Designing a nanobody against a DUF1993 protein

The target is a DUF1993 domain-containing protein from Gammaproteobacteria.

Target sequence: MIELQPLLLRYLQQLIQLLEKIPEECFQASLAPDMFSLAEQARIASNYSLRLYCPLIRQPVPQFDQQELSKSALLQEVSQRRDYLRRQPAVTELSDARRINERAGFADLELSEPHFIQHYGLPNFFFHLSMVYAIARQHGVALSKADFDGYHDYPGGFSFIQPGSDE

Starting nanobody, numbered sequentially along the chain: DVQLQASGGGSVQAGGSLRLSCVASQNISIFSFLGWYRQVPGSQRERVALILDGKITYAGSVEGRFTISRDNAKNSIYLQMNNLKPEDSAVYYCRAYRGESYWGQGTQVTVSS

Every structure and every change in binding here is a prediction, not a measurement.

1. Problem: Is predicted binding lower or higher after mutating the binder from S to L at position 32 and L to V at position 50? Solution: Much lower. In CDR1, S32 hydrogen-bonds to the backbone of target H139, which a leucine side chain cannot do. In CDR2, L50 rests against target E25, and valine has less reach. The candidate cannot be placed reliably on the target, and either mutation could be responsible.

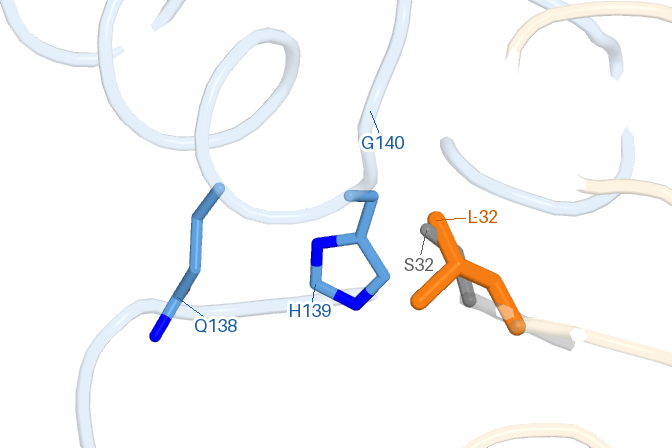
S to L at position 32 beside target Q138, H139 and G140, with the old side chain gray, the new one orange and the target blue. Each close-up shows one of several predicted models, with close polar atoms joined by dashes; the text follows the consensus of the predictions, so the two can differ.

2. Problem: Is a candidate with D to N at position 53, K to R at 55, Y to F at 97 and G to L at 99 predicted to improve on the running best? Solution: No, it is a large step backward. Binder D53 hydrogen-bonds to target H139, Y97 touches target P23, and G99 pairs backbone to backbone with target G140, while K55 has no steady partner. Losing aspartate's charge or glycine's flexibility might hurt, but no dependable model of the complex shows what happens.

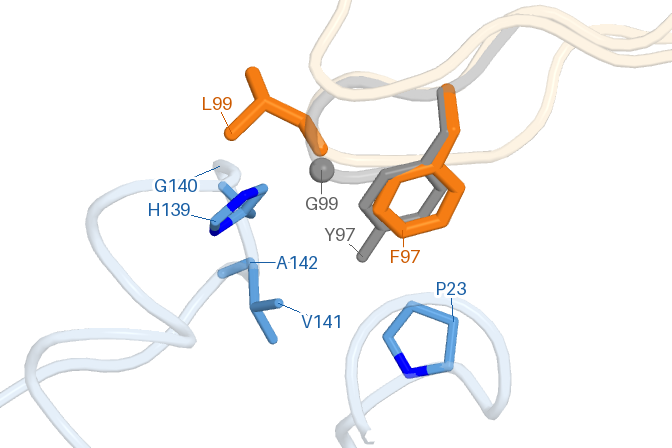
Y to F at position 97 and G to L at 99, overlaid on the earlier pose near target P23 and G140.

3. Problem: How does L to F at position 50 alter the way the binder recognises the target? Solution: Predicted recognition worsens sharply. The leucine lies against target E25, whereas the phenylalanine candidate finds no convincing placement. The larger ring may fit poorly among its present neighbours in the binder.

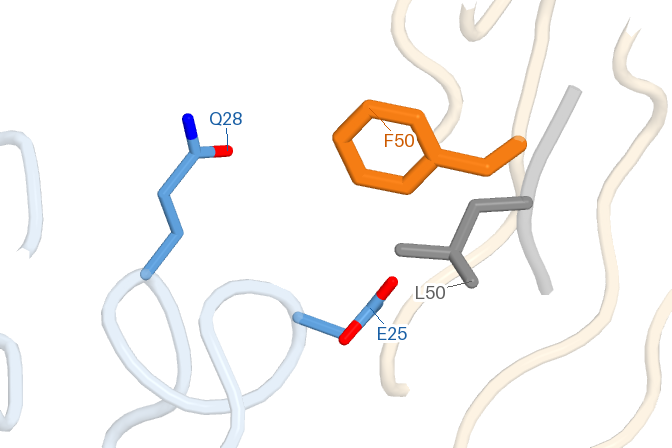
L to F at position 50 beside target E25 and Q28.

4. Problem: Is R to Q at position 98 expected to improve, impair or maintain binding? Solution: It likely impairs it. Both side chains at this CDR3 position only graze target G140. Elsewhere, binder L52 loses contact with target A29, so the effect may be indirect. The local contacts do not explain it.

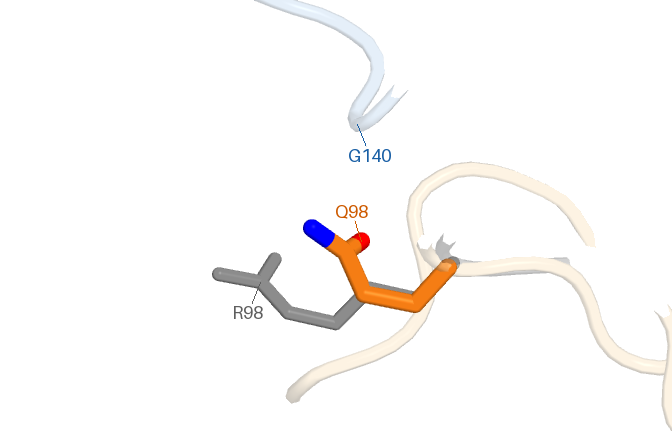
R to Q at position 98 beside target G140.

5. Problem: Would dropping the candidate with R to I at position 95 and Y to M at 97 mean missing a better binder? Solution: No, predicted binding declines steeply. Binder R95 forms a salt bridge with target E25 that uncharged isoleucine cannot replace, and methionine removes the aromatic ring beside target P23. Both losses plausibly matter, though the new arrangement is too uncertain to inspect.

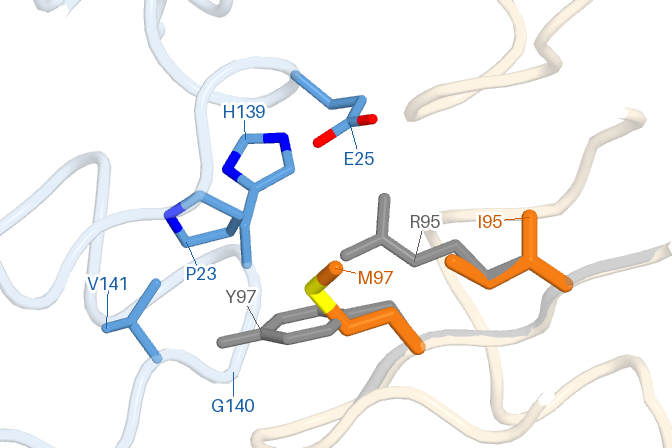
R to I at position 95 and Y to M at 97, overlaid on the earlier pose near target P23 and E25.

6. Problem: Is predicted binding lower or higher after S to D at position 32, L to N at 50, L to F at 52 and D to E at 53? Solution: Far lower. Binder S32 and D53 both hydrogen-bond to target H139, L50 meets target E25, and L52 spans target E25, A29 and H139. Added charge and bulk may disturb this closely fitted patch, but no trustworthy structure emerges to single out a cause.

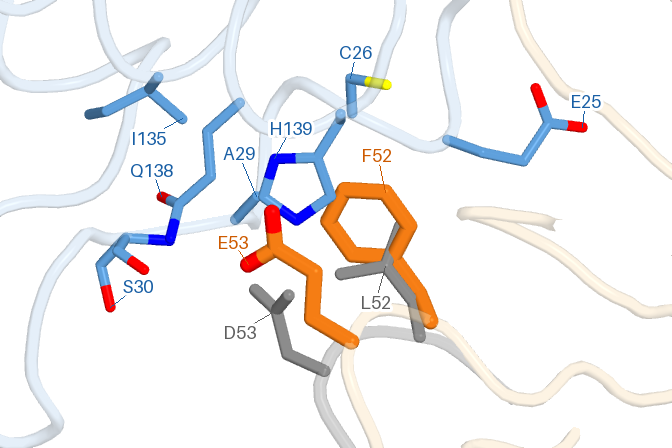
L to F at position 52 and D to E at 53, overlaid on the earlier pose near target E25, A29 and H139.

7. Problem: Is F to I at position 33, together with L to F at 50, predicted to improve on the running best? Solution: Yes, and this candidate becomes the running best. Binder I33 keeps contact with target P23 and E25 but gives up C26, while binder F50 lies against target E25. Binder L52 shifts from target E25 and A29 to C26, and binder R47 loses its salt bridge to target E25 while gaining contact with E24. Since F50 alone fares badly in candidate 3, the smaller residue at 33 may make room for its ring.

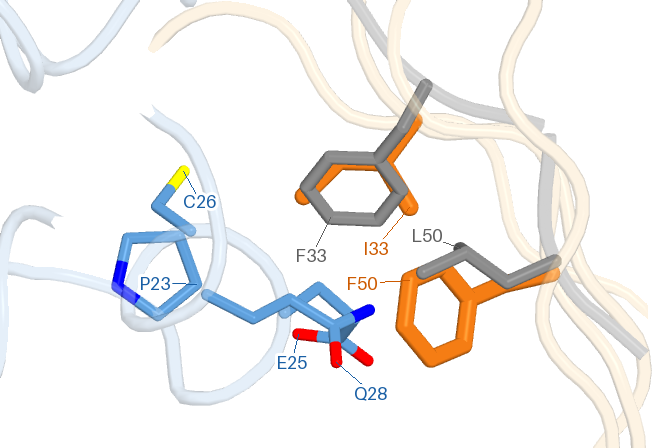
F to I at position 33 and L to F at 50 beside target P23, E25, C26 and Q28.

8. Problem: How do L to Q at position 52, T to E at 57, R to N at 95 and R to P at 98 alter recognition? Solution: It is predicted to worsen greatly. Glutamine brings a polar group to where binder L52 meets target C26 and H139, and asparagine cannot keep the salt bridge to target E25. Proline may distort CDR3 beside target G140, while binder T57 has no stable contact to lose. The binder's placement is unresolved, so these explanations remain tentative.

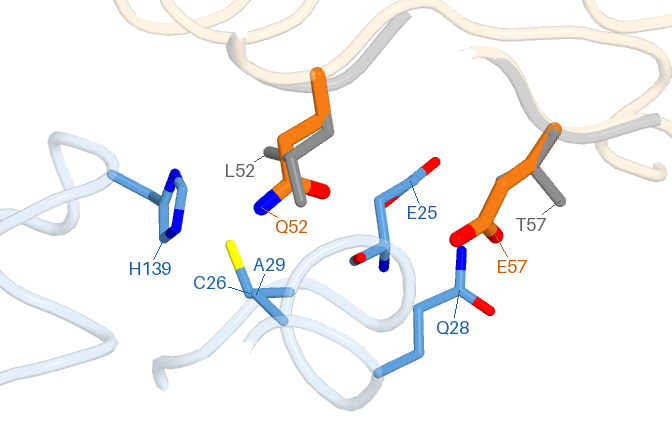
L to Q at position 52 and T to E at 57, overlaid on the earlier pose near target C26, Q28 and H139.

9. Problem: Is G to H at position 99 expected to improve, impair or maintain binding? Solution: It likely improves it, and H99 joins I33 and F50 in the running best. The backbone pairing with target G140 survives, while the new side chain hydrogen-bonds to that residue's backbone and touches target A142. Histidine probably suits this target loop because its ring offers both a packing surface and polar nitrogens.

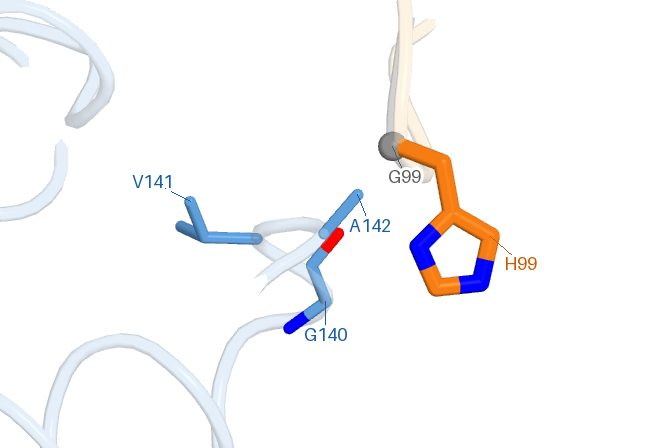
G to H at position 99 beside target G140, V141 and A142.

10. Problem: Would discarding the candidate with F to Y at position 50, L to Y at 52, R to K at 95 and Y to V at 97 mean missing a better binder? Solution: No, computed binding falls a long way. The new tyrosines add bulk and hydroxyl groups near target E25, C26 and H139. Lysine keeps the charge facing target E25 but lacks arginine's forked tip, and valine offers target P23 less surface. Any of these could explain why no credible complex is found.

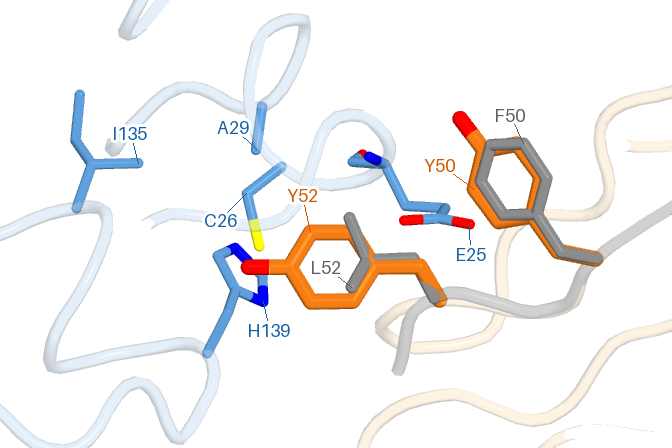
F to Y at position 50 and L to Y at 52, overlaid on the earlier pose near target E25, C26 and H139.

11. Problem: Is predicted binding lower or higher after I to Y at position 33, F to V at 50, Y to L at 97 and H to F at 99? Solution: Much lower. The mutations at 33, 50 and 97 reshape the surface covering target P23 and E25, and phenylalanine cannot make histidine's side-chain hydrogen bond to target G140. With no clear placement for the candidate, the damage cannot be apportioned.

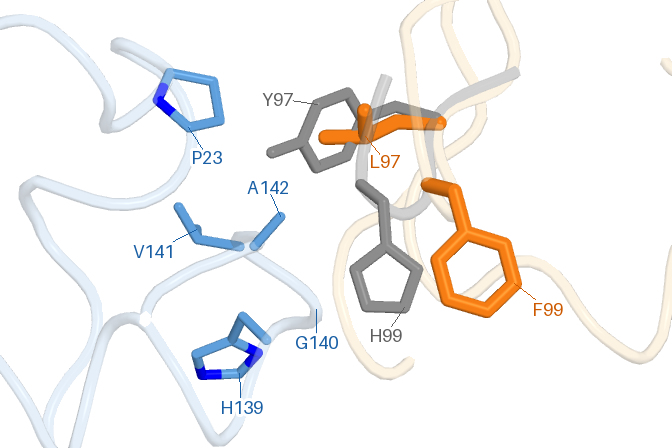
Y to L at position 97 and H to F at 99, overlaid on the earlier pose near target P23, G140 and A142.

12. Problem: Is L to I at position 52 predicted to improve on the running best? Solution: No, it is a large step backward. Isoleucine still touches target C26 and H139, and target Q28 gains packing from binder F50 and a hydrogen bond from binder T57. However, binder Y37 stops packing against target E25, and binder H99 loses its side-chain hydrogen bond to target G140. Branching closer to the backbone may nudge the whole binder out of position.

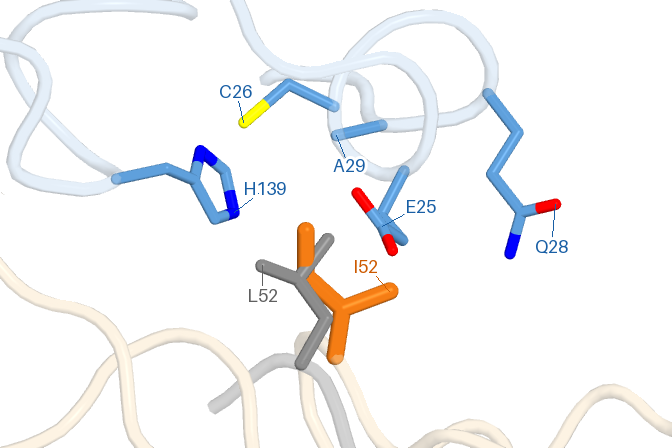
L to I at position 52 beside target C26, Q28 and H139.

13. Problem: How do L to I at position 52 and E to D at 100 alter recognition? Solution: Modelled recognition worsens. Binder I52 touches target Q28 as well as C26 and H139, and binder F50 and T57 also engage Q28. Yet the H99 side chain again loses its bond to target G140, which may outweigh those gains. Neither acidic residue at binder position 100 holds a steady contact.

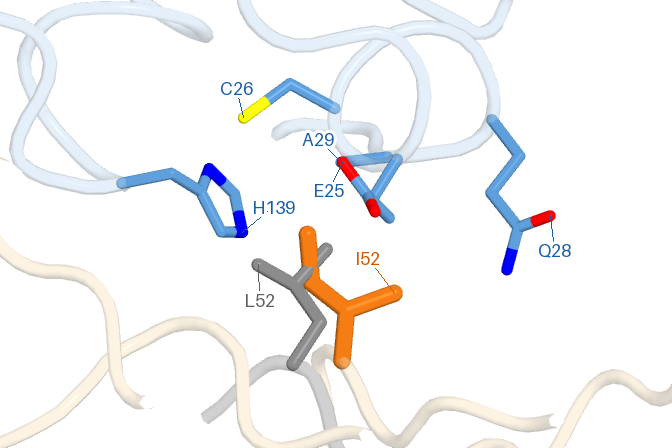
L to I at position 52 beside target C26, Q28, A29 and H139.

14. Problem: Are L to I at position 52 and K to R at 55 expected to improve, impair or maintain binding? Solution: They likely impair it severely. Binder I52 retains target C26 and H139, while binder R55 newly touches target Q28 and binder T57 hydrogen-bonds to it. The bond from the H99 side chain to target G140 disappears once more, suggesting that contact with Q28 is a poor exchange for it.

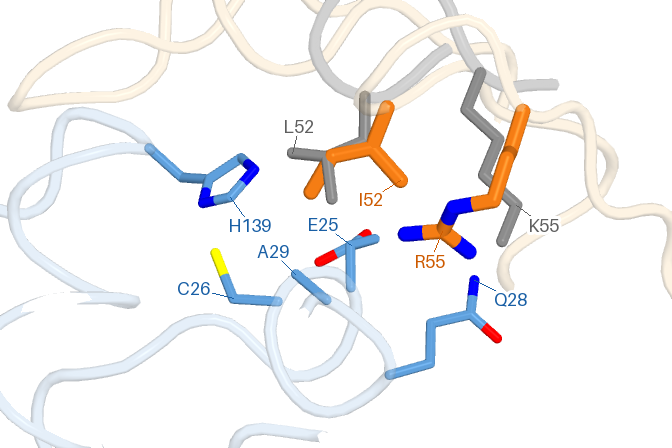
L to I at position 52 and K to R at 55 beside target C26, Q28 and H139.

15. Problem: Would leaving out the candidate with L to I at position 52, I to A at 56, Y to W at 97 and S to D at 101 mean missing a better binder? Solution: Yes, it is predicted to bind better and becomes the running best. Where binder Y97 touches only target P23, W97 also reaches C26, H139, G140 and V141. Binder I52 adds target Q28 and A29, F50 adds target Q28, and D53 meets target A29 and hydrogen-bonds to the S30 backbone. Packing is lost from binder I33, Y37 and H99 to target P23, E25 and A142 respectively, but H99 keeps its bonds to target G140. Binder A56 and D101, like their predecessors, make no steady contact. Tryptophan's broad ring is a plausible source of the gain, although no candidate isolates it.

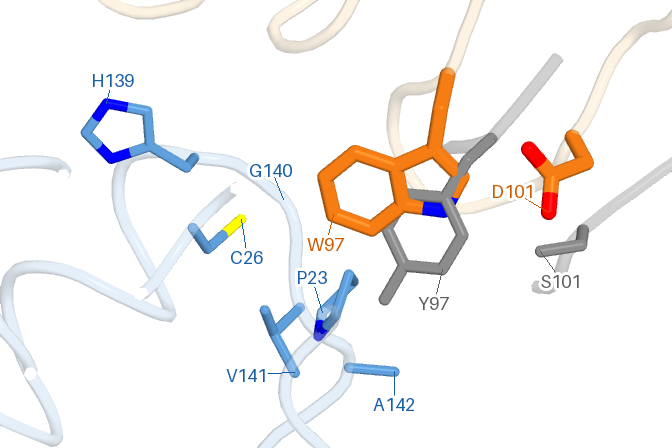
Y to W at position 97 and S to D at 101, shown with target P23, C26, H139, G140 and V141.

Candidate 15 is the best overall and is predicted to bind far better than the starting nanobody. It carries I33, F50, I52, A56, W97, H99 and D101.

Final sequence: DVQLQASGGGSVQAGGSLRLSCVASQNISIFSILGWYRQVPGSQRERVAFIIDGKATYAGSVEGRFTISRDNAKNSIYLQMNNLKPEDSAVYYCRAWRHEDYWGQGTQVTVSS

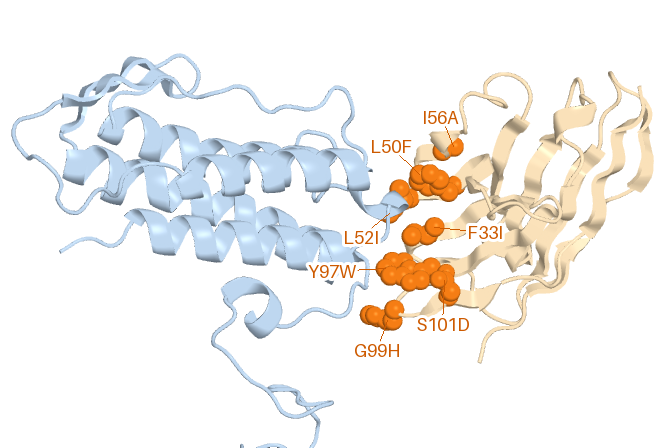
The whole final complex, with the target pale blue, the binder pale orange and the side chains that differ from the start as orange spheres.

The predictions favor a binder that bridges two stretches of the target, P23 to S30 and Q138 to V141. Around target E25, they favor arginine at 95 for a salt bridge, tyrosine at 37 for a hydrogen bond, and hydrophobic packing from I33 paired with F50. At target H139, they favor the short hydrogen-bonding side chains of S32 and D53, and at target G140, the polar ring of H99. An aliphatic residue at binder position 52 and a broad aromatic at 97 each touch both stretches.

The predictions argue against F50 while F33 remains, against I52 without supporting mutations, and against gaining contact with target Q28 at the expense of the H99 side-chain hydrogen bond. Every candidate that replaces binder S32, D53 or R95 also fares far worse, though always alongside other mutations, so keeping them is the cautious choice.